# A nanobody against glutathione-dependent formaldehyde-activating enzyme

The surface this nanobody covers is made of several strands and neighboring loops, where exposed valine, methionine and tyrosine side chains lie among arginines and acidic residues. It belongs to the glutathione-dependent formaldehyde-activating enzyme (GFA) from Gammaproteobacteria.

Target sequence: MQTASCNCGQLSLSVSGEPIRVSVCHCNACQKRTGSAFGVQARYPLKQVTFTGVSHHYQRVGDDGATITFKFCPHCGGNLWFTMDVMPDVVAIPLGNFADDAVHKSQLAAPSVVVYQDRCHDWVKLEGIDEVYD

Starting nanobody: QVQLVETGGGLVQPGGSLRLSCTASGFKHPILLETWYRQAPGKQRELVAVIIVDIRLTNYTDSVRGRFTISRDNTKNMVYLQMNSLKPEDTAVYYCNVGKEGSWGQGTQVTVSS

The predicted pose of the binder on its target:
Amino acid sequence: MQTASCNCGQLSLSVSGEPIRVSVCHCNACQKRTGSAFGVQARYPLKQVTFTGVSHHYQRVGDDGATITFKFCPHCGGNLWFTMDVMPDVVAIPLGNFADDAVHKSQLAAPSVVVYQDRCHDWVKLEGIDEVYD
Amino acid sequence: QVQLVETGGGLVQPGGSLRLSCTASGFKHPILLETWYRQAPGKQRELVAVIIVDIRLTNYTDSVRGRFTISRDNTKNMVYLQMNSLKPEDTAVYYCNVGKEGSWGQGTQVTVSS
Repeated sequence: MQTASCNCGQLSLSVSGEPIRVSVCHCNACQKRTGSAFGVQARYPLKQVTFTGVSHHYQRVGDDGATITFKFCPHCGGNLWFTMDVMPDVVAIPLGNFADDAVHKSQLAAPSVVVYQDRCHDWVKLEGIDEVYD
Repeated sequence: QVQLVETGGGLVQPGGSLRLSCTASGFKHPILLETWYRQAPGKQRELVAVIIVDIRLTNYTDSVRGRFTISRDNTKNMVYLQMNSLKPEDTAVYYCNVGKEGSWGQGTQVTVSS
């Protein structure tokens, strides 16, 4: 069992079992969401996740009409997970939210896929990637 | 520039099968989220199936779950919708969508009648 939390700890979750997949996304929305050069998220079946604490949400609608709902801590602002309406039984968890979990770091859920590679900063290089999409 | 062409529709008896194809061209990169929608006369366009390539997941609206299968050939940028056990209520124009402005094709008519 592995745990993720926001910076203040008020919003947290625990996961059991293995993630479906870990991905890197270089799209502009993921850069803005994270305030970083790219987003990295692990996806789990909802039934493997237990949530604790109070969350607020933000929704955006993509070009294809799919709605993405982001859950964040109202105290510290951390985005702890997000979901898509077209995949309601799957939870995406930004990988950095596991930063305090020693088991997660030792097992290192490395990303295997990169999307929006054409938005990647020139100075970023990732190893161990099986699939790359622009 | 992005062009989508839906094919494979037609007239079929209840219980029959059809396979729809969506051919995409004009992309400089692969499409990761692809959907099939349908619109029956006098009704709103509704989601039928979705495939998200980078996480290797599919989902379906409840009325088609277990009967329809979405799949993709990444080498050809083609998306398929295999429709089995067709019912009269599946009658509609079917559209594929790839998440970009102007990504709607003309659709393909599916008619299920005895």

All structures and effects on binding described here are computed by a model rather than measured. Numbering is sequential along each chain and follows no antibody scheme.

In the starting model, the binder's CDR1 rests on target D64, V115 and Y133. CDR2 supplies most of the interface, reaching from target R21, R43 and E131 to a hydrophobic patch of I20, M84, V86, M87 and V90. Each trial makes substitutions in the best design so far and is compared with it.

## CDR2 along the target's M87 loop and arginines

Trial 1 combines N59F with N97L, and predicted binding is far weaker. Binder N59 originally hydrogen bonds to the backbone of target V86 and lies against M87, while binder N97 only grazes target D64. The model cannot place the variant reliably. Phenylalanine has no side-chain group to make that hydrogen bond, a plausible cause, though the two substitutions are not separated.

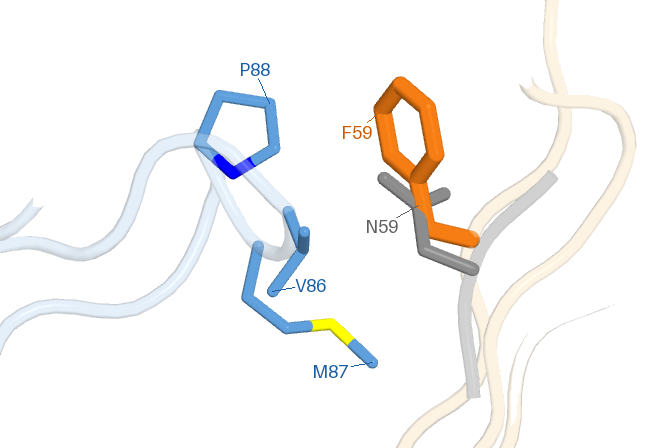
Binder N59F beside target V86, M87 and P88, with the old side chain in gray, the new one in orange and target residues in blue. The close-ups each come from a single predicted structure, whose polar contacts are dashed; the description keeps to bonds found in a majority of the models.

With D54N and R56L, the design in trial 2 is predicted to bind more weakly. Binder D54 has a backbone hydrogen bond with target R21 and touches V115. Binder R56 forms a salt bridge with target E131 while lying against the like-charged R21. The variant has no dependable pose, but losing the salt bridge may cost more than relieving the repulsion gains.

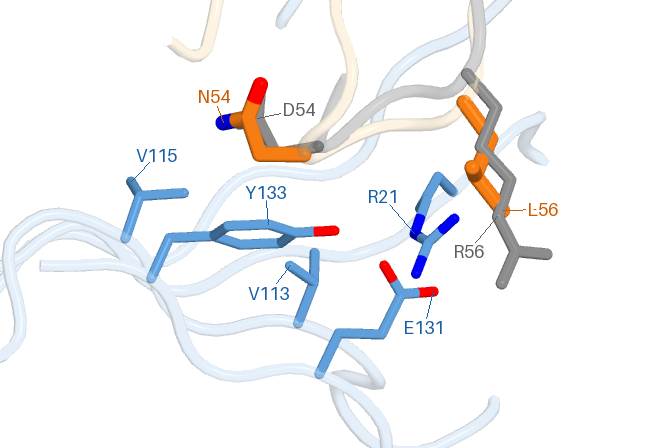
Binder D54N and R56L with target R21, V113, V115, E131 and Y133.

Trial 3, V50Y with N59L, is computed to be strongly unfavorable. Both original residues meet target V86, the valine through nonpolar contact and the asparagine through its hydrogen bond. Where the new side chains would sit is uncertain. Tyrosine may be too large for the valine's space, and leucine keeps roughly the size of asparagine without its polar amide.

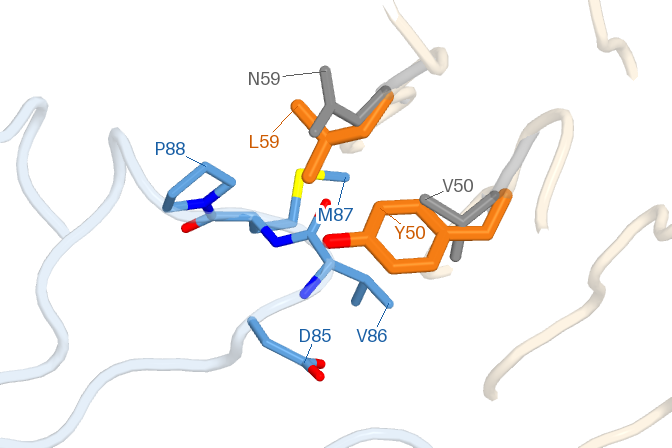
Binder V50Y and N59L, overlaid on the earlier pose, beside target D85, V86, M87 and P88.

In trial 4, I55Q leaves predicted binding about the same. The isoleucine lies against target R43, whereas the glutamine meets M87 in a shifted pose. Binder H29 gains contact with target V132 and Y133 and a backbone hydrogen bond with D134. Meanwhile, binder I52 leaves target M84 and binder R56 moves away from target R21. These gains and losses appear to balance, and the substitution is not kept.

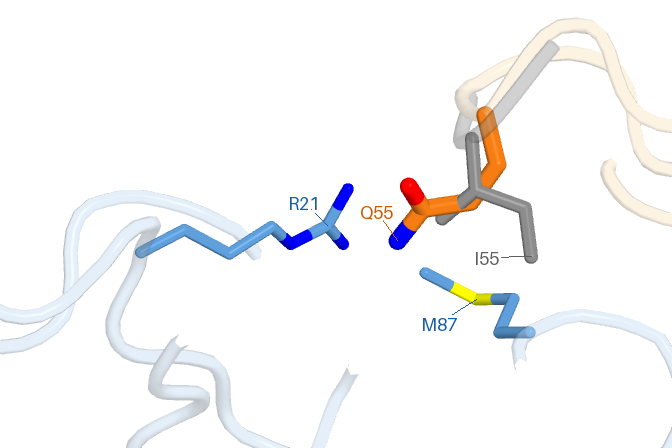
Binder I55Q near target R21 and M87, with the old binder overlaid on the new pose.

Trial 5 pairs R56Y with N59L and is much less likely to bind, by the model. No trustworthy arrangement of the complex emerges. Tyrosine cannot replace the arginine's salt bridge to target E131, nor leucine the asparagine's hydrogen bond to target V86, so the pair probably removes polar anchors on both sides of the CDR2 footprint.

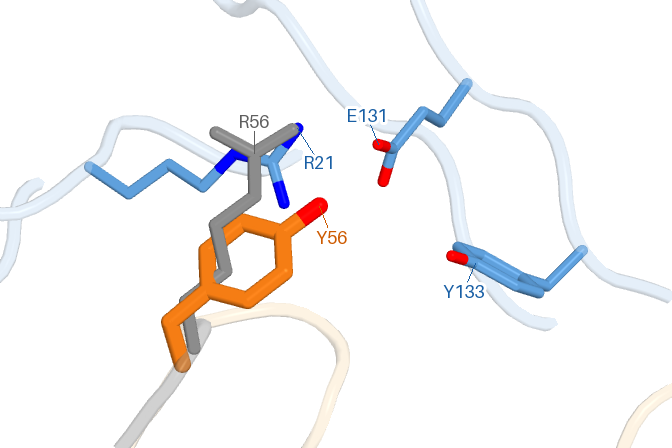
Binder R56Y, overlaid on the earlier pose, with target R21, E131 and Y133.

## The CDR1 rim and the CDR2 side chains

H29G and D54S, in trial 6, make little difference to predicted binding. Binder H29 only brushes target D118, and glycine makes no lasting contact. Serine at 54 retains the backbone hydrogen bond with target R21 but gives up the contact with V115. This suggests that the aspartate's charge is dispensable. The starting design remains the best so far.

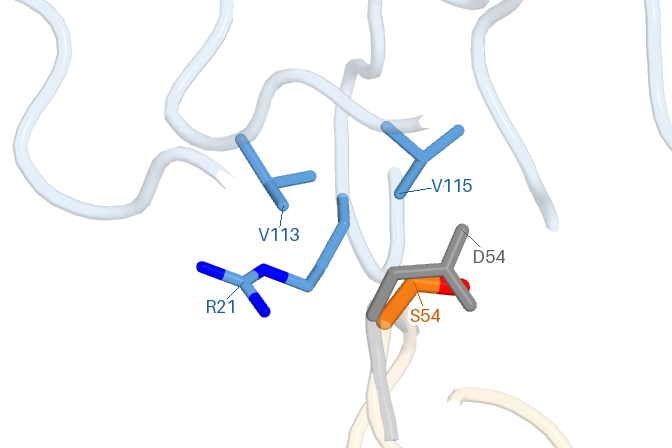
Binder D54S beside target R21, V113 and V115.

Trial 7 introduces I55L and L57A, which together are computed to be roughly neutral. Leucine at 55 rests on target R43 as isoleucine does. Alanine at 57 still touches target M87 but no longer reaches I20 or V90, and binder H29 gains a hydrogen bond to target D118. A smaller nonpolar residue at 57 seems tolerable, although the other changes could mask a cost. Neither substitution is retained.

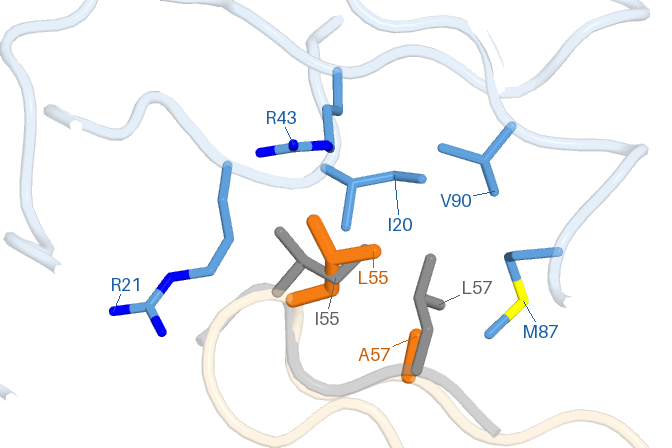
Binder I55L and L57A among target I20, R21, R43, M87 and V90.

In trial 8, V53P with R56Y makes predicted binding much weaker. Binder V53 normally sits against target Y133, and binder R56 pairs with target E131. The model finds no convincing pose for the variant. Proline could distort the CDR2 backbone while tyrosine removes the charge pairing, and either could account for the loss.

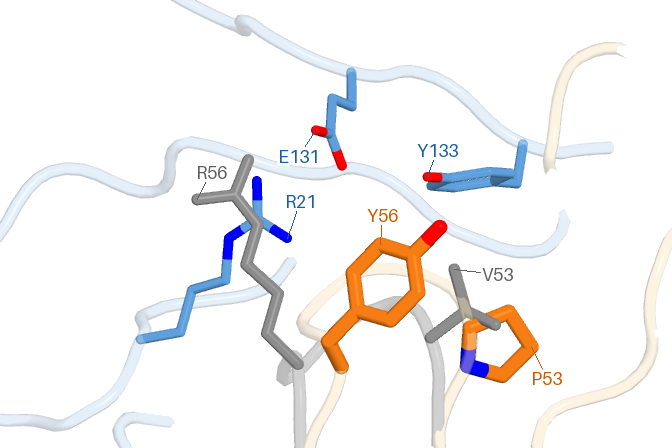
Binder V53P and R56Y, overlaid on the earlier pose, near target R21, E131 and Y133.

Trial 9 makes H29K and V50W, and the model rates the result far less likely to bind. The histidine has only a glancing contact with target D118, whereas the valine lies directly against target V86. The new contacts cannot be read with confidence. As in trial 3, an aromatic ring at 50 may crowd the target loop, but an effect of the lysine is not excluded.

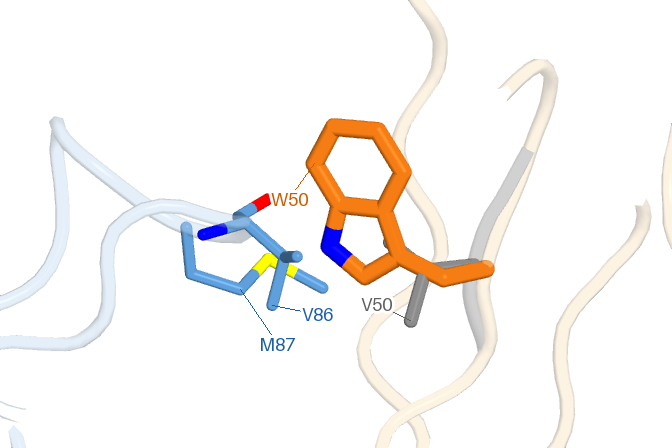
Binder V50W, overlaid on the earlier pose, beside target V86 and M87.

With I55F alone, the design in trial 10 is predicted to bind about as well as before. Phenylalanine keeps the contact with target R43 and also reaches S23. Position 55 appears to have room for a larger side chain, yet extra nonpolar surface brings no evident benefit beside these polar residues. Isoleucine stays.

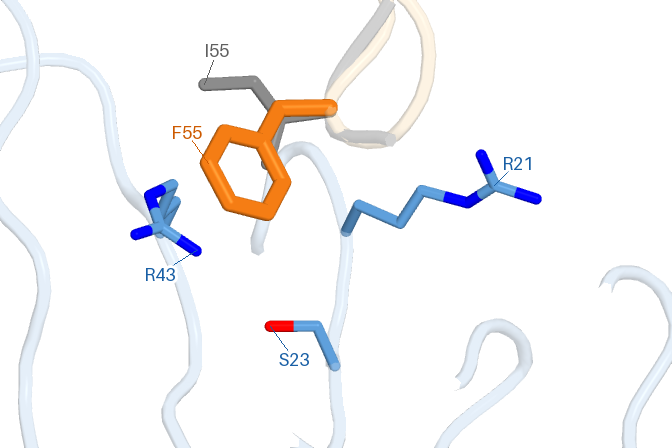
Binder I55F with target R21, S23 and R43.

Trial 11 joins L32T to R56G and is computed to be unfavorable. Binder L32 provides hydrophobic contact with target V115 and Y133, which the shorter, more polar threonine may cover less well. Glycine at 56 removes the whole side chain that reaches target E131. The variant's placement is uncertain, and the loss cannot be assigned to either change.

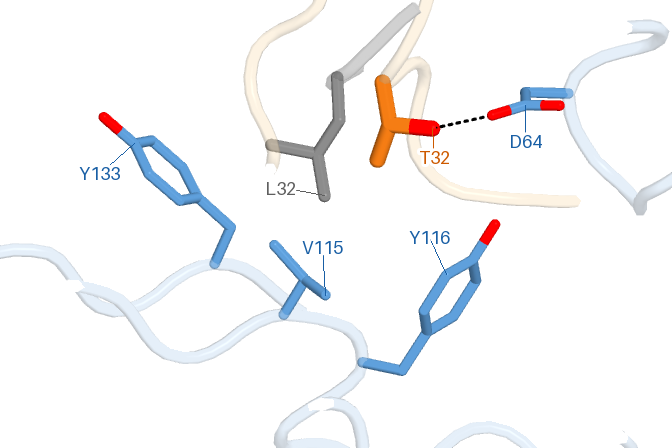
Binder L32T near target D64, V115, Y116 and Y133.

## The hydrophobic patch around target V86 and M87

L57W is the only substitution in trial 12, and predicted binding is weaker. The leucine fits against target I20, M87 and V90, while the tryptophan variant yields no reliable pose. Since alanine is tolerated in trial 7, excess bulk is a likely explanation: a hydrophobic site can still be too small for an indole ring.

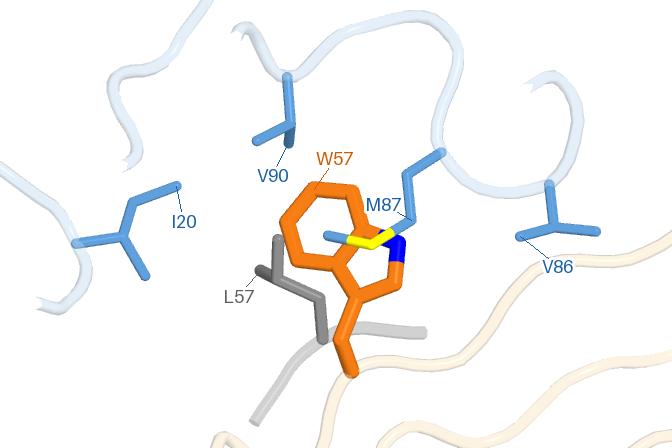
Binder L57W beside target I20, V86, M87 and V90.

Trial 13, carrying N59L and N97Y, is predicted to bind far more weakly. The substitutions remove the amide that bonds to the backbone of target V86 and alter a CDR3 residue that scarcely reaches target D64. The model does not settle on a clear complex. Large losses now accompany replacement of binder N59 alongside several different partners, which points to that position as the shared cause.

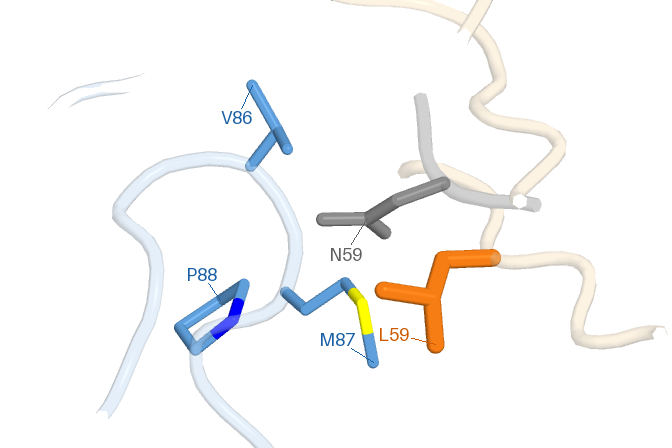
Binder N59L with target V86, M87 and P88.

## The target's C-terminal residues

In trial 14, H29T together with N97Y is predicted to bind more tightly. Threonine at 29 lightly touches target D118, as histidine does, and also skims D134. Tyrosine at 97 loses the faint contact with target D64 and has no consistent partner on the target. These contacts do not explain the gain, and both substitutions enter the best design so far. The presence of N97Y here further implicates N59L in trial 13.

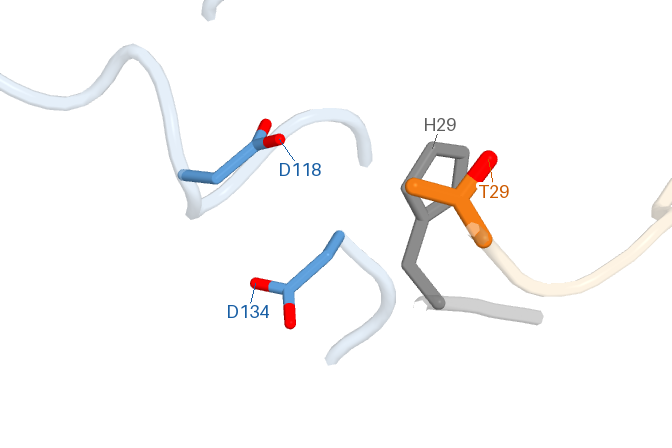
Binder H29T near target D118 and D134.

Trial 15 adds P30D and D54S to that design, and predicted binding is stronger. Binder P30, by now only marginally in contact with target Y133 and D134, becomes an aspartate that lies against Y133 and hydrogen bonds to the backbone of D134, despite their like charges. Serine at 54 keeps the backbone hydrogen bond with target R21 and the contact with Y133, but loses V115. Binder L32 also gains contact with target Y116.

Because D54S is part of a neutral pair in trial 6, the new hydrogen bond from D30 is a plausible source of the gain, though neither substitution is tested alone. Both are carried forward.

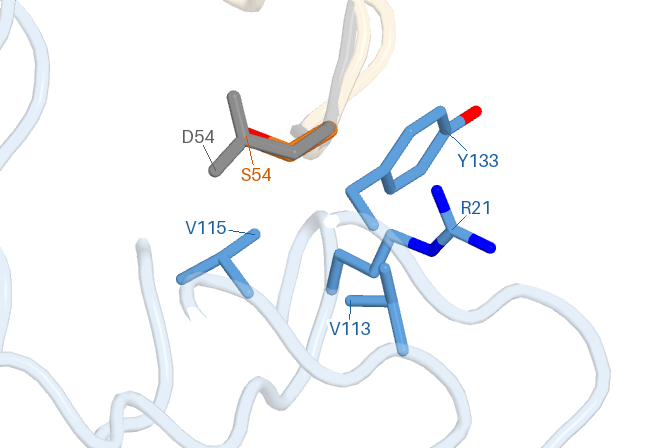
Binder D54S with target R21, V113, V115 and Y133.

## The strands bearing target R21 and R43

Trial 16 makes the single substitution I55E, which is computed to be favorable. Glutamate preserves the isoleucine's contact with target R43 and adds a salt bridge to it, along with a hydrogen bond to target S23. Elsewhere, binder D30 gains a hydrogen bond between its backbone and that of target D134. Glutamine, leucine and phenylalanine bring no gain in the earlier designs, so the negative charge probably makes the difference. E55 joins the best design so far.

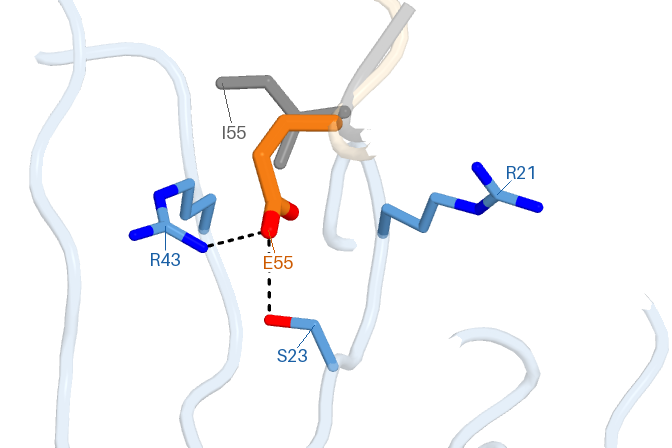
Binder I55E beside target R21, S23 and R43.

With R56S and L57K, the design in trial 17 is far less likely to bind, by the model. Its pose is too uncertain to supply new contacts. Serine cannot maintain the arginine's salt bridge with target E131, and lysine would bring a charge to the place where leucine meets target I20, M87 and V90. Both may contribute, and neither is kept.

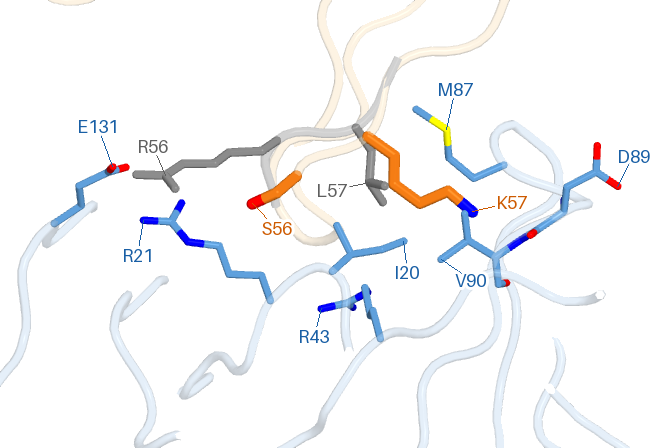
Binder R56S and L57K, overlaid on the earlier pose, among target I20, R21, R43, M87, V90 and E131.

## The whole interface

The best design overall comes from trial 16 and carries H29T, P30D, D54S, I55E and N97Y. Its predicted binding is far stronger than that of the starting design, and its interface is modelled with confidence.

Final nanobody: QVQLVETGGGLVQPGGSLRLSCTASGFKTDILLETWYRQAPGKQRELVAVIIVSERLTNYTDSVRGRFTISRDNTKNMVYLQMNSLKPEDTAVYYCYVGKEGSWGQGTQVTVSS

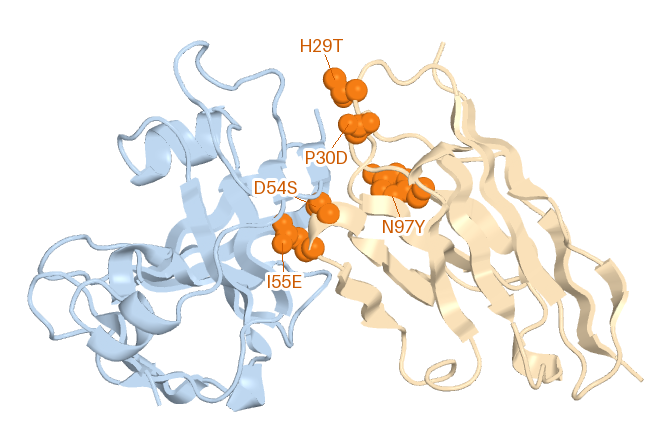
The final complex, with the target in pale blue, the binder in pale orange and the side chains that differ from the start as orange spheres.

The predictions favor a CDR2 with well-matched polar side chains. The clearest case is glutamate at binder position 55, facing target R43 and S23. Arginine at 56 for target E131 and asparagine at 59 for the backbone of target V86 also appear important, since every variant replacing either fares worse, though always with a second substitution present. Serine suffices at 54, where the backbone hydrogen bond with target R21 persists.

Around these, the model favors modest aliphatic side chains: binder V50, I52 and L57 on the patch around target V86 and M87, and binder L32 and V53 against target Y133. Near the target's C-terminus it favors binder T29 and D30, whose gains come together with Y97 and S54, respectively.

The predictions argue against tryptophan at 57 and, on the evidence of paired substitutions, against lysine there, large aromatics at 50, proline at 53, threonine at 32, and any loss of the charge at 56 or the amide at 59.